# A nanobody on the helices of a viral ankyrin repeat protein

The surface this nanobody covers is a row of helices on an ankyrin repeat domain protein from an unclassified virus. Two tryptophans and a phenylalanine offer broad nonpolar faces, with glutamates and small polar residues around them.

The target: MSAVQAIDAKKPLTTWDCTLAAEKGDLDQLRRLIDQGCPHNESASCQAAWRGDLATLQYLQAQGCAWTESTSAFAVAGNHFEALKWLVSQGCPIGMTTLNEVMAQNNTEMTLWVRNRIRSALQ

The starting nanobody: QVQLVESGGGLVQAGGSLRLSCAASGYTSSIIAMGWFRQAPGKEREGVAAMVLSLGYPLYADSVKGRFTISRDKGKNTVYLQMDSLKPEDTATYYCAAATNRNPFSDLDHWGQGTQVTVSS

The two are predicted to dock like this:
């Protein structure tokens, strides 16, 4: 056990810690947490997507952090078209949850793009 | 401006279930996310479950995943926490929280009074 691992002995690290760091856009803290073995799941990538934070998304991908259709939907909810395009280009799923969210947005270009991607996938 | 009222706490034997409710009132249109946090005596407050209301996607602490379910009423700003397979370590004061700010899970700005959940062995 290293001295670094003993610094926060009162509170075990959870996926919530990585998720909050991603939500704040605190990439330095996120790196420190993951270096300490902090677990992560798609919640962290969803929060980075909601911020449109490509740097954090790219870091999380490099760490093997999961993503799901919810990750794409969060990018839409945050109105982050460039983040959405990047996520989809990297294999992030897109489907009806994302379509429903984009229909609620006032962004014609993004709406058209999502509809076309989903229509193509159904063929 | 936003008020949160929890209910549903109590005493239950290990393995049992409870359902917590949190009703929001006041300027509820400003609420982006709601969630449940808990604090046992002598410990720091920890997140249990939360959701962004517009998306309905739940986030859970690993310790409760598979046992607890967060849900909401359609058309209302009421969230529930269904707690199944309760263990003595789930004993805590459970707080409802709401966010009206840009960082909905790290900048929770409205909190309820809390409701006690006690799980006996």
């Amino acid at each position: 056990m290293s001295a670094v691992q003993a610094i926060d002995a009162k509170k075990p690290l959870t996926t919530w810690d990585c998720t909050l760091a991603a939500e704040k856009g605190d990439l330095d803290q996120l790196r420190r947490l993951i270096d300490q073995g902090c677990p992560h799941n798609e919640s962290a990538s969803c929060q980075a997507a909601w911020r449109g934070d490509l740097a954090t998304l790219q870091y999380l991908q490099a760490q093997g952090c999961a993503w799901t259709e919810s990750t794409s939907a969060f990018a839409v909810a945050g109105n982050h078209f460039e983040a959405l395009k990047w996520l989809v280009s990297q294999g992030c799923p897109i489907g009806m949850t994302t379509l429903n969210e984009v229909m609620a947005q006032n962004n014609t270009e993004m709406t058209l793009w999502v509809r076309n991607r989903i229509r193509s996938a159904l063929q | 401006q936003v008020q949160l009222v929890e209910s549903g706490g109590g005493l239950v034997q290990a393995g049992g279930s409870l359902r917590l409710s949190c009703a929001a009132s006041g300027y509820t249109s400003s609420i982006i996310a709601m969630g449940w946090f808990r604090q046992a005596p002598g410990k720091e407050r920890e997140g249990v479950a939360a959701m962004v209301l517009s998306l309905g996607y739940p986030l859970y602490a690993d310790s409760v995943k598979g046992r607890f379910t967060i849900s909401r009423d359609k058309g209302k700003n009421t969230v529930y926490l269904q707690m199944d397979s309760l263990k003595p370590e789930d004993t805590a004061t459970y707080y409802c929280a709401a966010a009206t700010n840009r960082n909905p899970f790290s900048d929770l700005d409205h909190w309820g009074q809390g409701t006690q959940v006690t799980v006996s062995s």

Every structure and every effect on binding here comes from a computer prediction, and none from measurement. Numbering runs sequentially along each chain, without an antibody scheme, and residues are the nanobody's unless marked as the target's. Each candidate is built from the best design so far, the working design, and compared with it.

## CDR3 and the target's E23

S106 in CDR3 hydrogen-bonds to target E23 through both backbone and side chain, and rests against target K24. Is binding lost with S106Q? Yes, predicted binding declines. The model cannot place this candidate reliably, so we can only suspect that glutamine is too long for the spot.

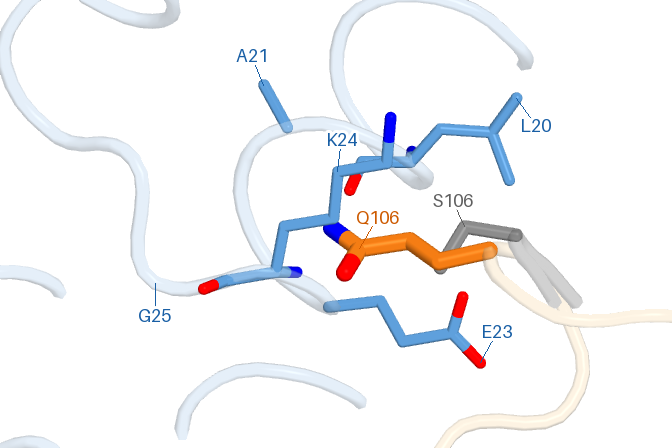
S106Q laid onto the earlier pose near target E23 and K24, with the old side chain gray, the new one orange and target residues blue. Dashes in these pictures mark polar contacts in a single prediction; the text counts only contacts that most of the models share.

A99, also in CDR3, has no steady contact with the target. Could you say whether A99S is favourable? Yes, it is predicted to be, and it enters the working design. Serine makes no steady contact either, so the contacts leave this gain unexplained.

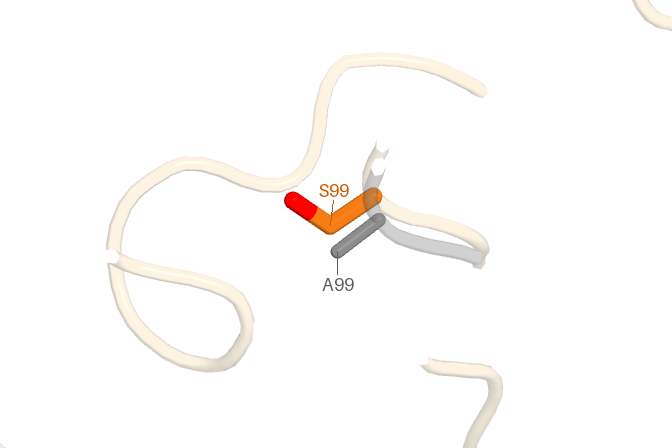
A99S, with no target residue near enough to draw.

A33 in CDR1 has no steady partner, S54 in CDR2 grazes target E101, and P104 in CDR3 lies against target E23 and W50. Is A33T/S54R/P104L tolerated? Yes, with predicted affinity about unchanged, so the working design stays. T33 and L104 touch target W50, the L104 backbone bonds to target E23, and R54 forms a salt bridge with target E101. F105 gains target L20, but other CDR3 contacts with target E23, K24 and Q47 disappear, perhaps cancelling the gains.

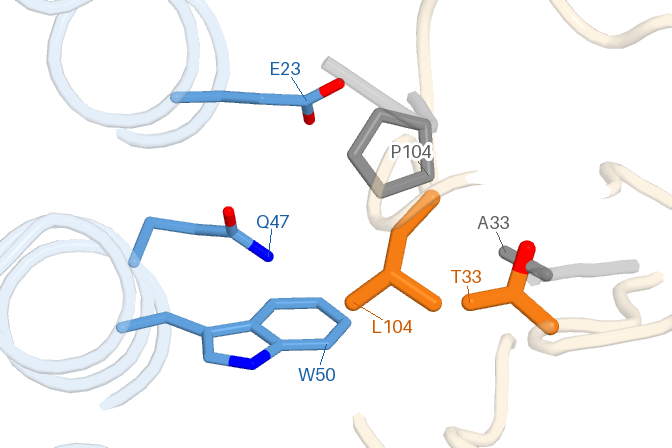
P104L and A33T beside target E23, Q47 and W50.

Return to S106 and its hydrogen bonds to target E23. Do we lose binding with S106L? Yes, the prediction weakens, and no dependable pose emerges. Polar glutamine and nonpolar leucine both fall short, which suggests a problem of size.

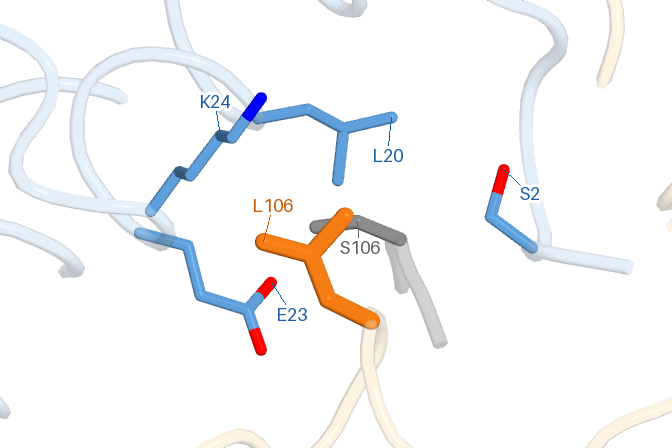
S106L beside target L20, E23 and K24.

I32 in CDR1 leans on target W50, which R102 in CDR3 only brushes. F105 lies against target E23 and Q47, its backbone bonded to that glutamate. Is I32L/R102Y/F105Y favourable? No, it is predicted to be strongly unfavourable. The pose is uncertain, and we cannot tell which change is responsible.

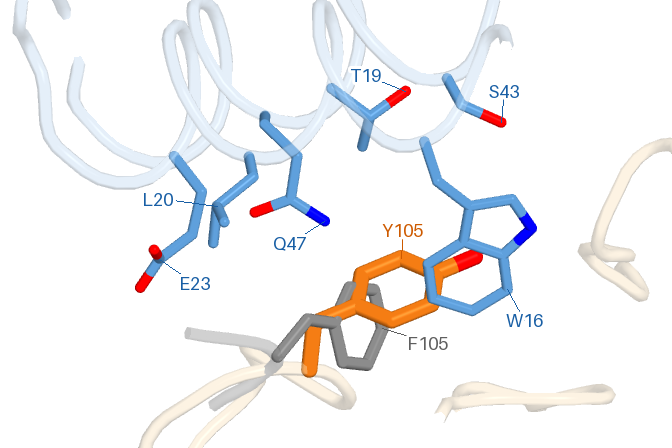
F105Y among target W16, T19, E23 and Q47.

## CDR2, CDR3 and the surface from E23 to E101

In CDR2, L55 sits against target F74, A77 and E101, while Y57 skims target S70 and F74. F105 still meets target E23 and Q47. Is L55G/Y57F/F105S tolerated? No, much of the predicted affinity is lost. There is no trustworthy pose, but removing two large nonpolar side chains plausibly leaves too little surface to bury.

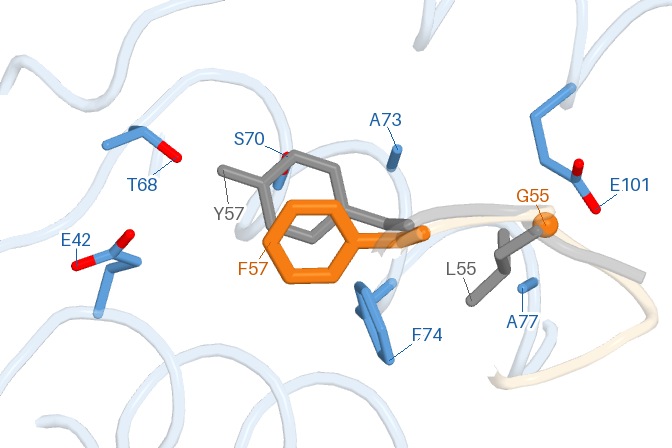
Y57F and L55G laid onto the earlier pose near target S70, F74, A77 and E101.

S54 hardly reaches target E101, G56 in CDR2 has no steady partner, and N103 in CDR3 touches target E23. Is binding lost with S54R/G56E/N103R? No, predicted binding rises greatly, and all three changes are carried forward.

R54 forms a salt bridge with target E101, R103 lies against target E23, and E56 makes no steady contact. L55 lets go of target A77, while Y57 gains a hydrogen bond to target E42 and contact with target S43 and C46. Arginines should suit these acidic patches, yet S54R appeared earlier without a net gain, so the credit belongs to the combination.

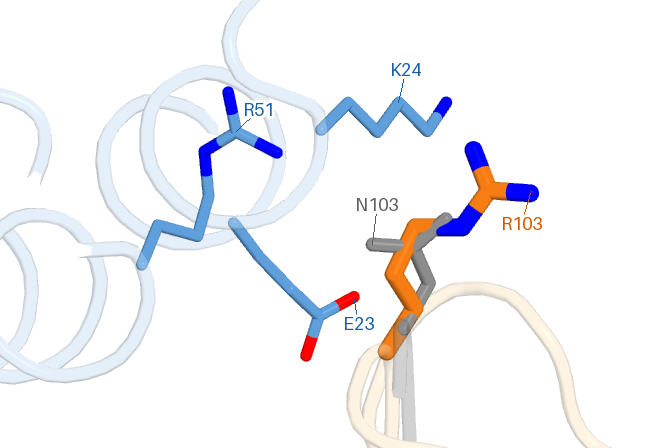
N103R near target E23, K24 and R51.

Now L55 touches target A73, F74 and E101, R102 rests on target W50, and S106 still bonds to target E23. Would you call L55N/R102E/S106Y favourable? The prediction says no, by a wide margin, and offers no reliable pose. Lost nonpolar contact, reversed charge and crowding are all possible causes.

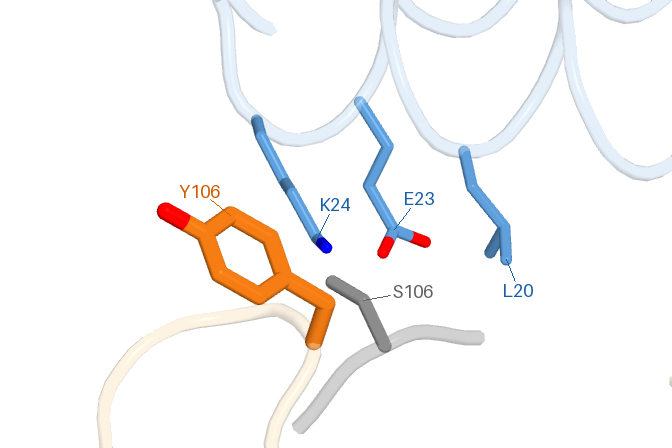
S106Y laid onto the earlier pose near target L20, E23 and K24.

I32 touches target W50, R54 pairs with target E101, and D107 in CDR3 grazes target E23. Can the design take I32V/R54H/D107F without cost? No, computed affinity falls steeply. V32 keeps its contact, F107 finds no steady partner, and H54 offers a hydrogen bond in place of the salt bridge. Losing that charge pair may matter, though Y57 also loses its bond to target E42 and R102 its contact with target W50.

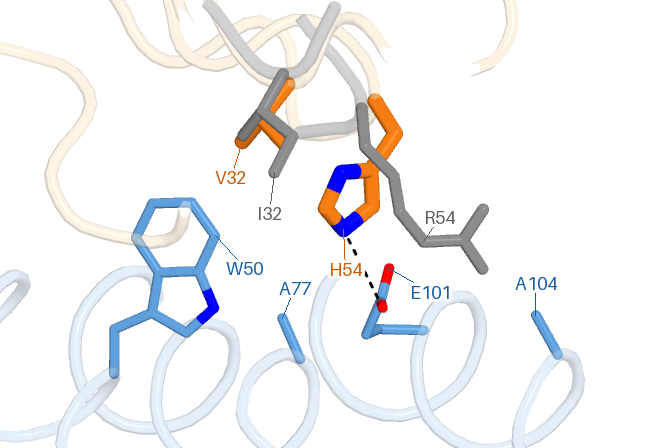
R54H and I32V with target E101 and W50.

Y57 bonds to target E42 and spreads across target S43, C46, S70 and F74. L55 meets target A73, F74 and E101, and R103 meets target E23. Does L55I/Y57S/R103S cost binding? Yes, modelled binding declines. I55 misses target E101, S57 keeps only target F74, and S103 scarcely reaches target E23. Framework residue D62 also loses its hydrogen bonds to target T15. The serines probably leave the interface too sparse.

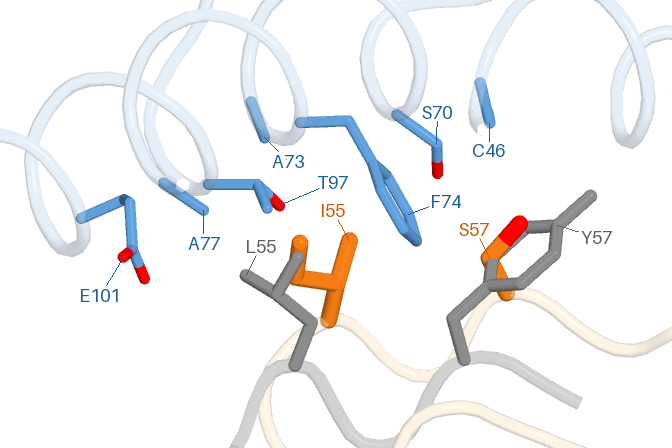
L55I and Y57S near target S70, A73, F74 and E101.

L55 lies by target F74 and E101, L59 in CDR2 against target W16 and T19, and R102 on target W50. Is L55R/L59F/R102E favourable? No, it is predicted to be far worse. R55 makes a salt bridge with target E101, and F59 shifts to target S43, C46 and F74. However, E102 only brushes target W50, I32 leaves it, and Y57 loses its bond to target E42. The new contacts apparently cannot repay those losses.

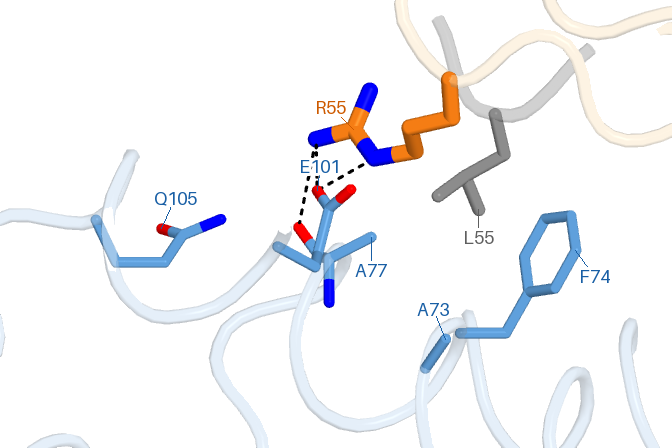
L55R near target F74, A77 and E101.

Consider Y57 alone, bonded to target E42 and lying between target S43 and F74. Is Y57R tolerated? No, predicted affinity drops. Arginine hydrogen-bonds to target S70 and T97 but gives up most of tyrosine's contacts, and L59, D62 and R102 lose contacts too. A flat ring tipped with a hydroxyl seems to fit this partly polar patch better than a flexible charged chain.

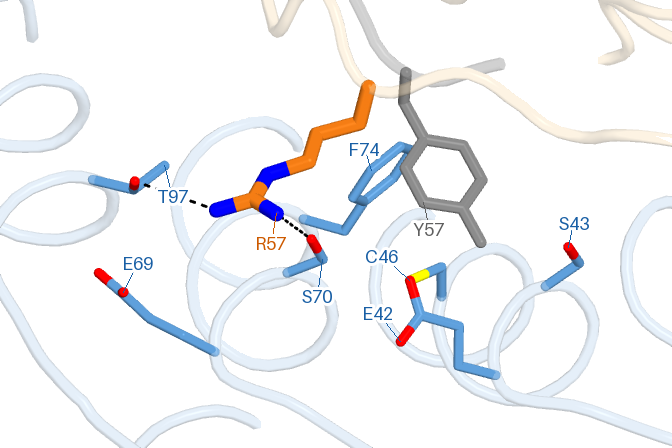
Y57R among target E42, S70, F74 and T97.

R54 pairs with target E101, L55 sits by target A73 and F74, and F105 touches target T19, E23 and Q47. Is binding lost with R54Q/L55F/F105H? Yes, predicted binding falls sharply, and the placement is doubtful. The missing charge, the bulk at 55 or the more polar ring at 105 could each contribute.

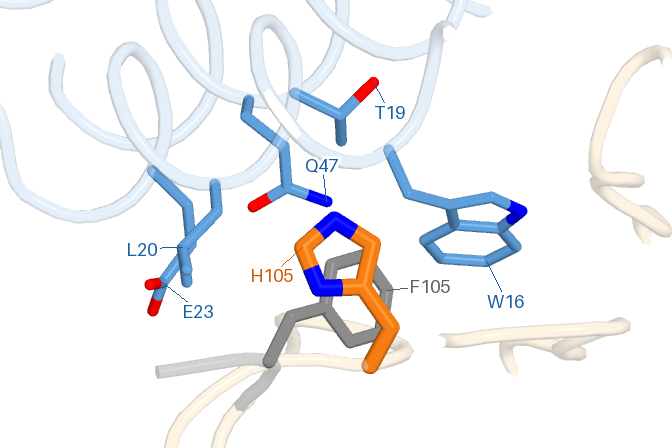
F105H among target W16, T19, E23 and Q47.

L55 and F105 have those same partners, and S106 bonds to target E23. Could L55I/F105N/S106E be favourable? No, it is computed to be very unfavourable. Without a credible pose we can only infer why: an aromatic ring is gone, and a new glutamate may repel target E23.

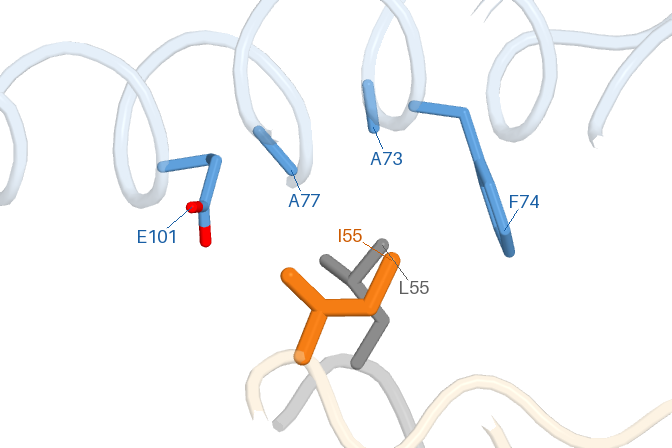
L55I near target A73, F74, A77 and E101.

## The loops around the target's E23 and W50

S106 sits by the acidic target E23 and the basic target K24. Is S106R tolerated? No, expected affinity drops greatly, and the model settles on no convincing pose. Bulk, or repulsion from the lysine, may outweigh any attraction to the glutamate.

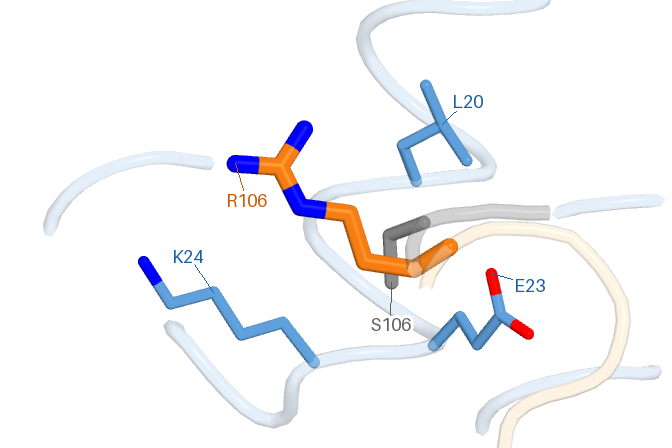
S106R beside target L20, E23 and K24.

I32 rests on the ring of target W50. Do we lose binding with I32Y? Yes, predicted binding declines. Tyrosine still touches that tryptophan, while L55 gains target A77 and S106 gains target L20, so the contacts do not explain the decline.

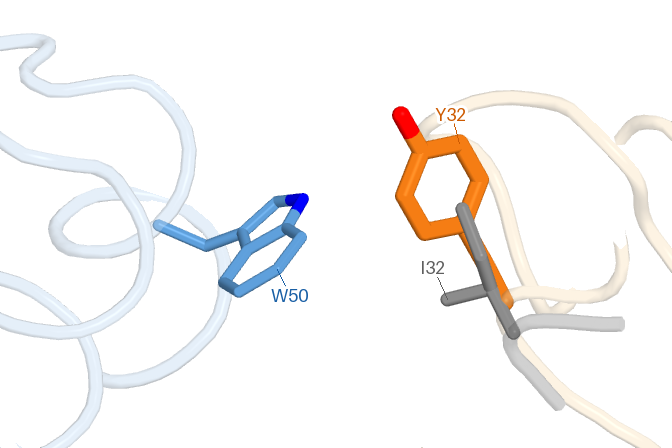
I32Y beside target W50.

The side chain of S106 supplies a hydrogen bond to target E23, next to its contact with target K24. Is S106G favourable? Yes, the prediction improves, and glycine joins the working design. Only the backbone bond to target E23 remains here, while A50 in CDR2 gains contact with target W16 and Y57 settles against target E42. Every candidate with a residue larger than serine here fares worse, so glycine's smallness or flexibility may help the loop sit down.

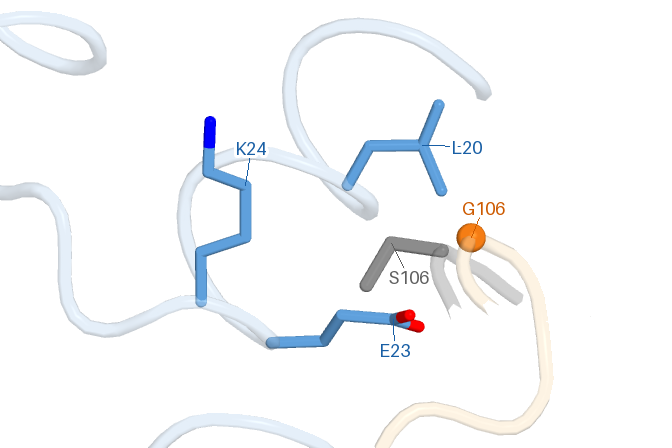
S106G beside target L20, E23 and K24.

V52 in CDR2 touches target W50 and F74, R54 pairs with target E101, and the G106 backbone bonds to target E23. Is V52I/R54S/G106S tolerated? No, predicted affinity is much lower. I52 keeps valine's partners and S106 recovers its old contacts, but S54 hardly reaches target E101 and Y57 loses contacts with target S43. Breaking the salt bridge and undoing the glycine probably both count, although an effect of isoleucine cannot be excluded.

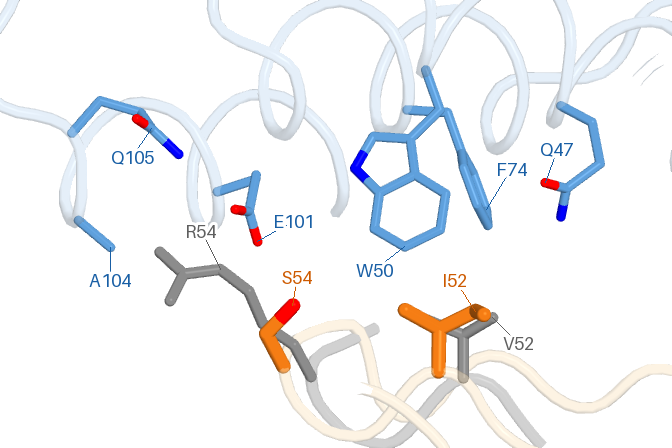
V52I and R54S near target W50, F74 and E101.

## The whole interface

The best design carries S54R/G56E/A99S/N103R/S106G and is predicted to bind far better than the starting nanobody.

Its sequence: QVQLVESGGGLVQAGGSLRLSCAASGYTSSIIAMGWFRQAPGKEREGVAAMVLRLEYPLYADSVKGRFTISRDKGKNTVYLQMDSLKPEDTATYYCAASTNRRPFGDLDHWGQGTQVTVSS

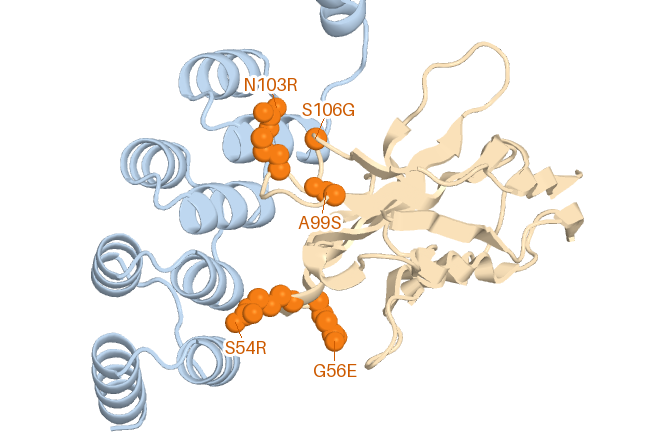
The final complex, with the target pale blue, the nanobody pale orange and the side chains that differ from the start as orange spheres.

So what does this target want? The predictions favour nonpolar cover for its aromatic residues: F37, A50, L59 and F105 on target W16, I32, V52 and P104 on target W50, and V52, L55 and Y57 on target F74. Single changes support isoleucine over tyrosine at 32 and tyrosine over arginine at 57. The case for keeping L55, R102 and F105 rests on combined changes.

Around that core, they favour arginines at 54 and 103, facing target E101 and E23 and introduced together with E56. The preferred design also keeps D62 bonded to target T15 and has serine at 99, for no evident reason. At 106 the predictions favour glycine, with the backbones of 105 and 106 holding target E23. They argue against bulk at 106, against combinations that strip large side chains from 55, 57 or 105, and against buying a new polar contact at the price of existing packing.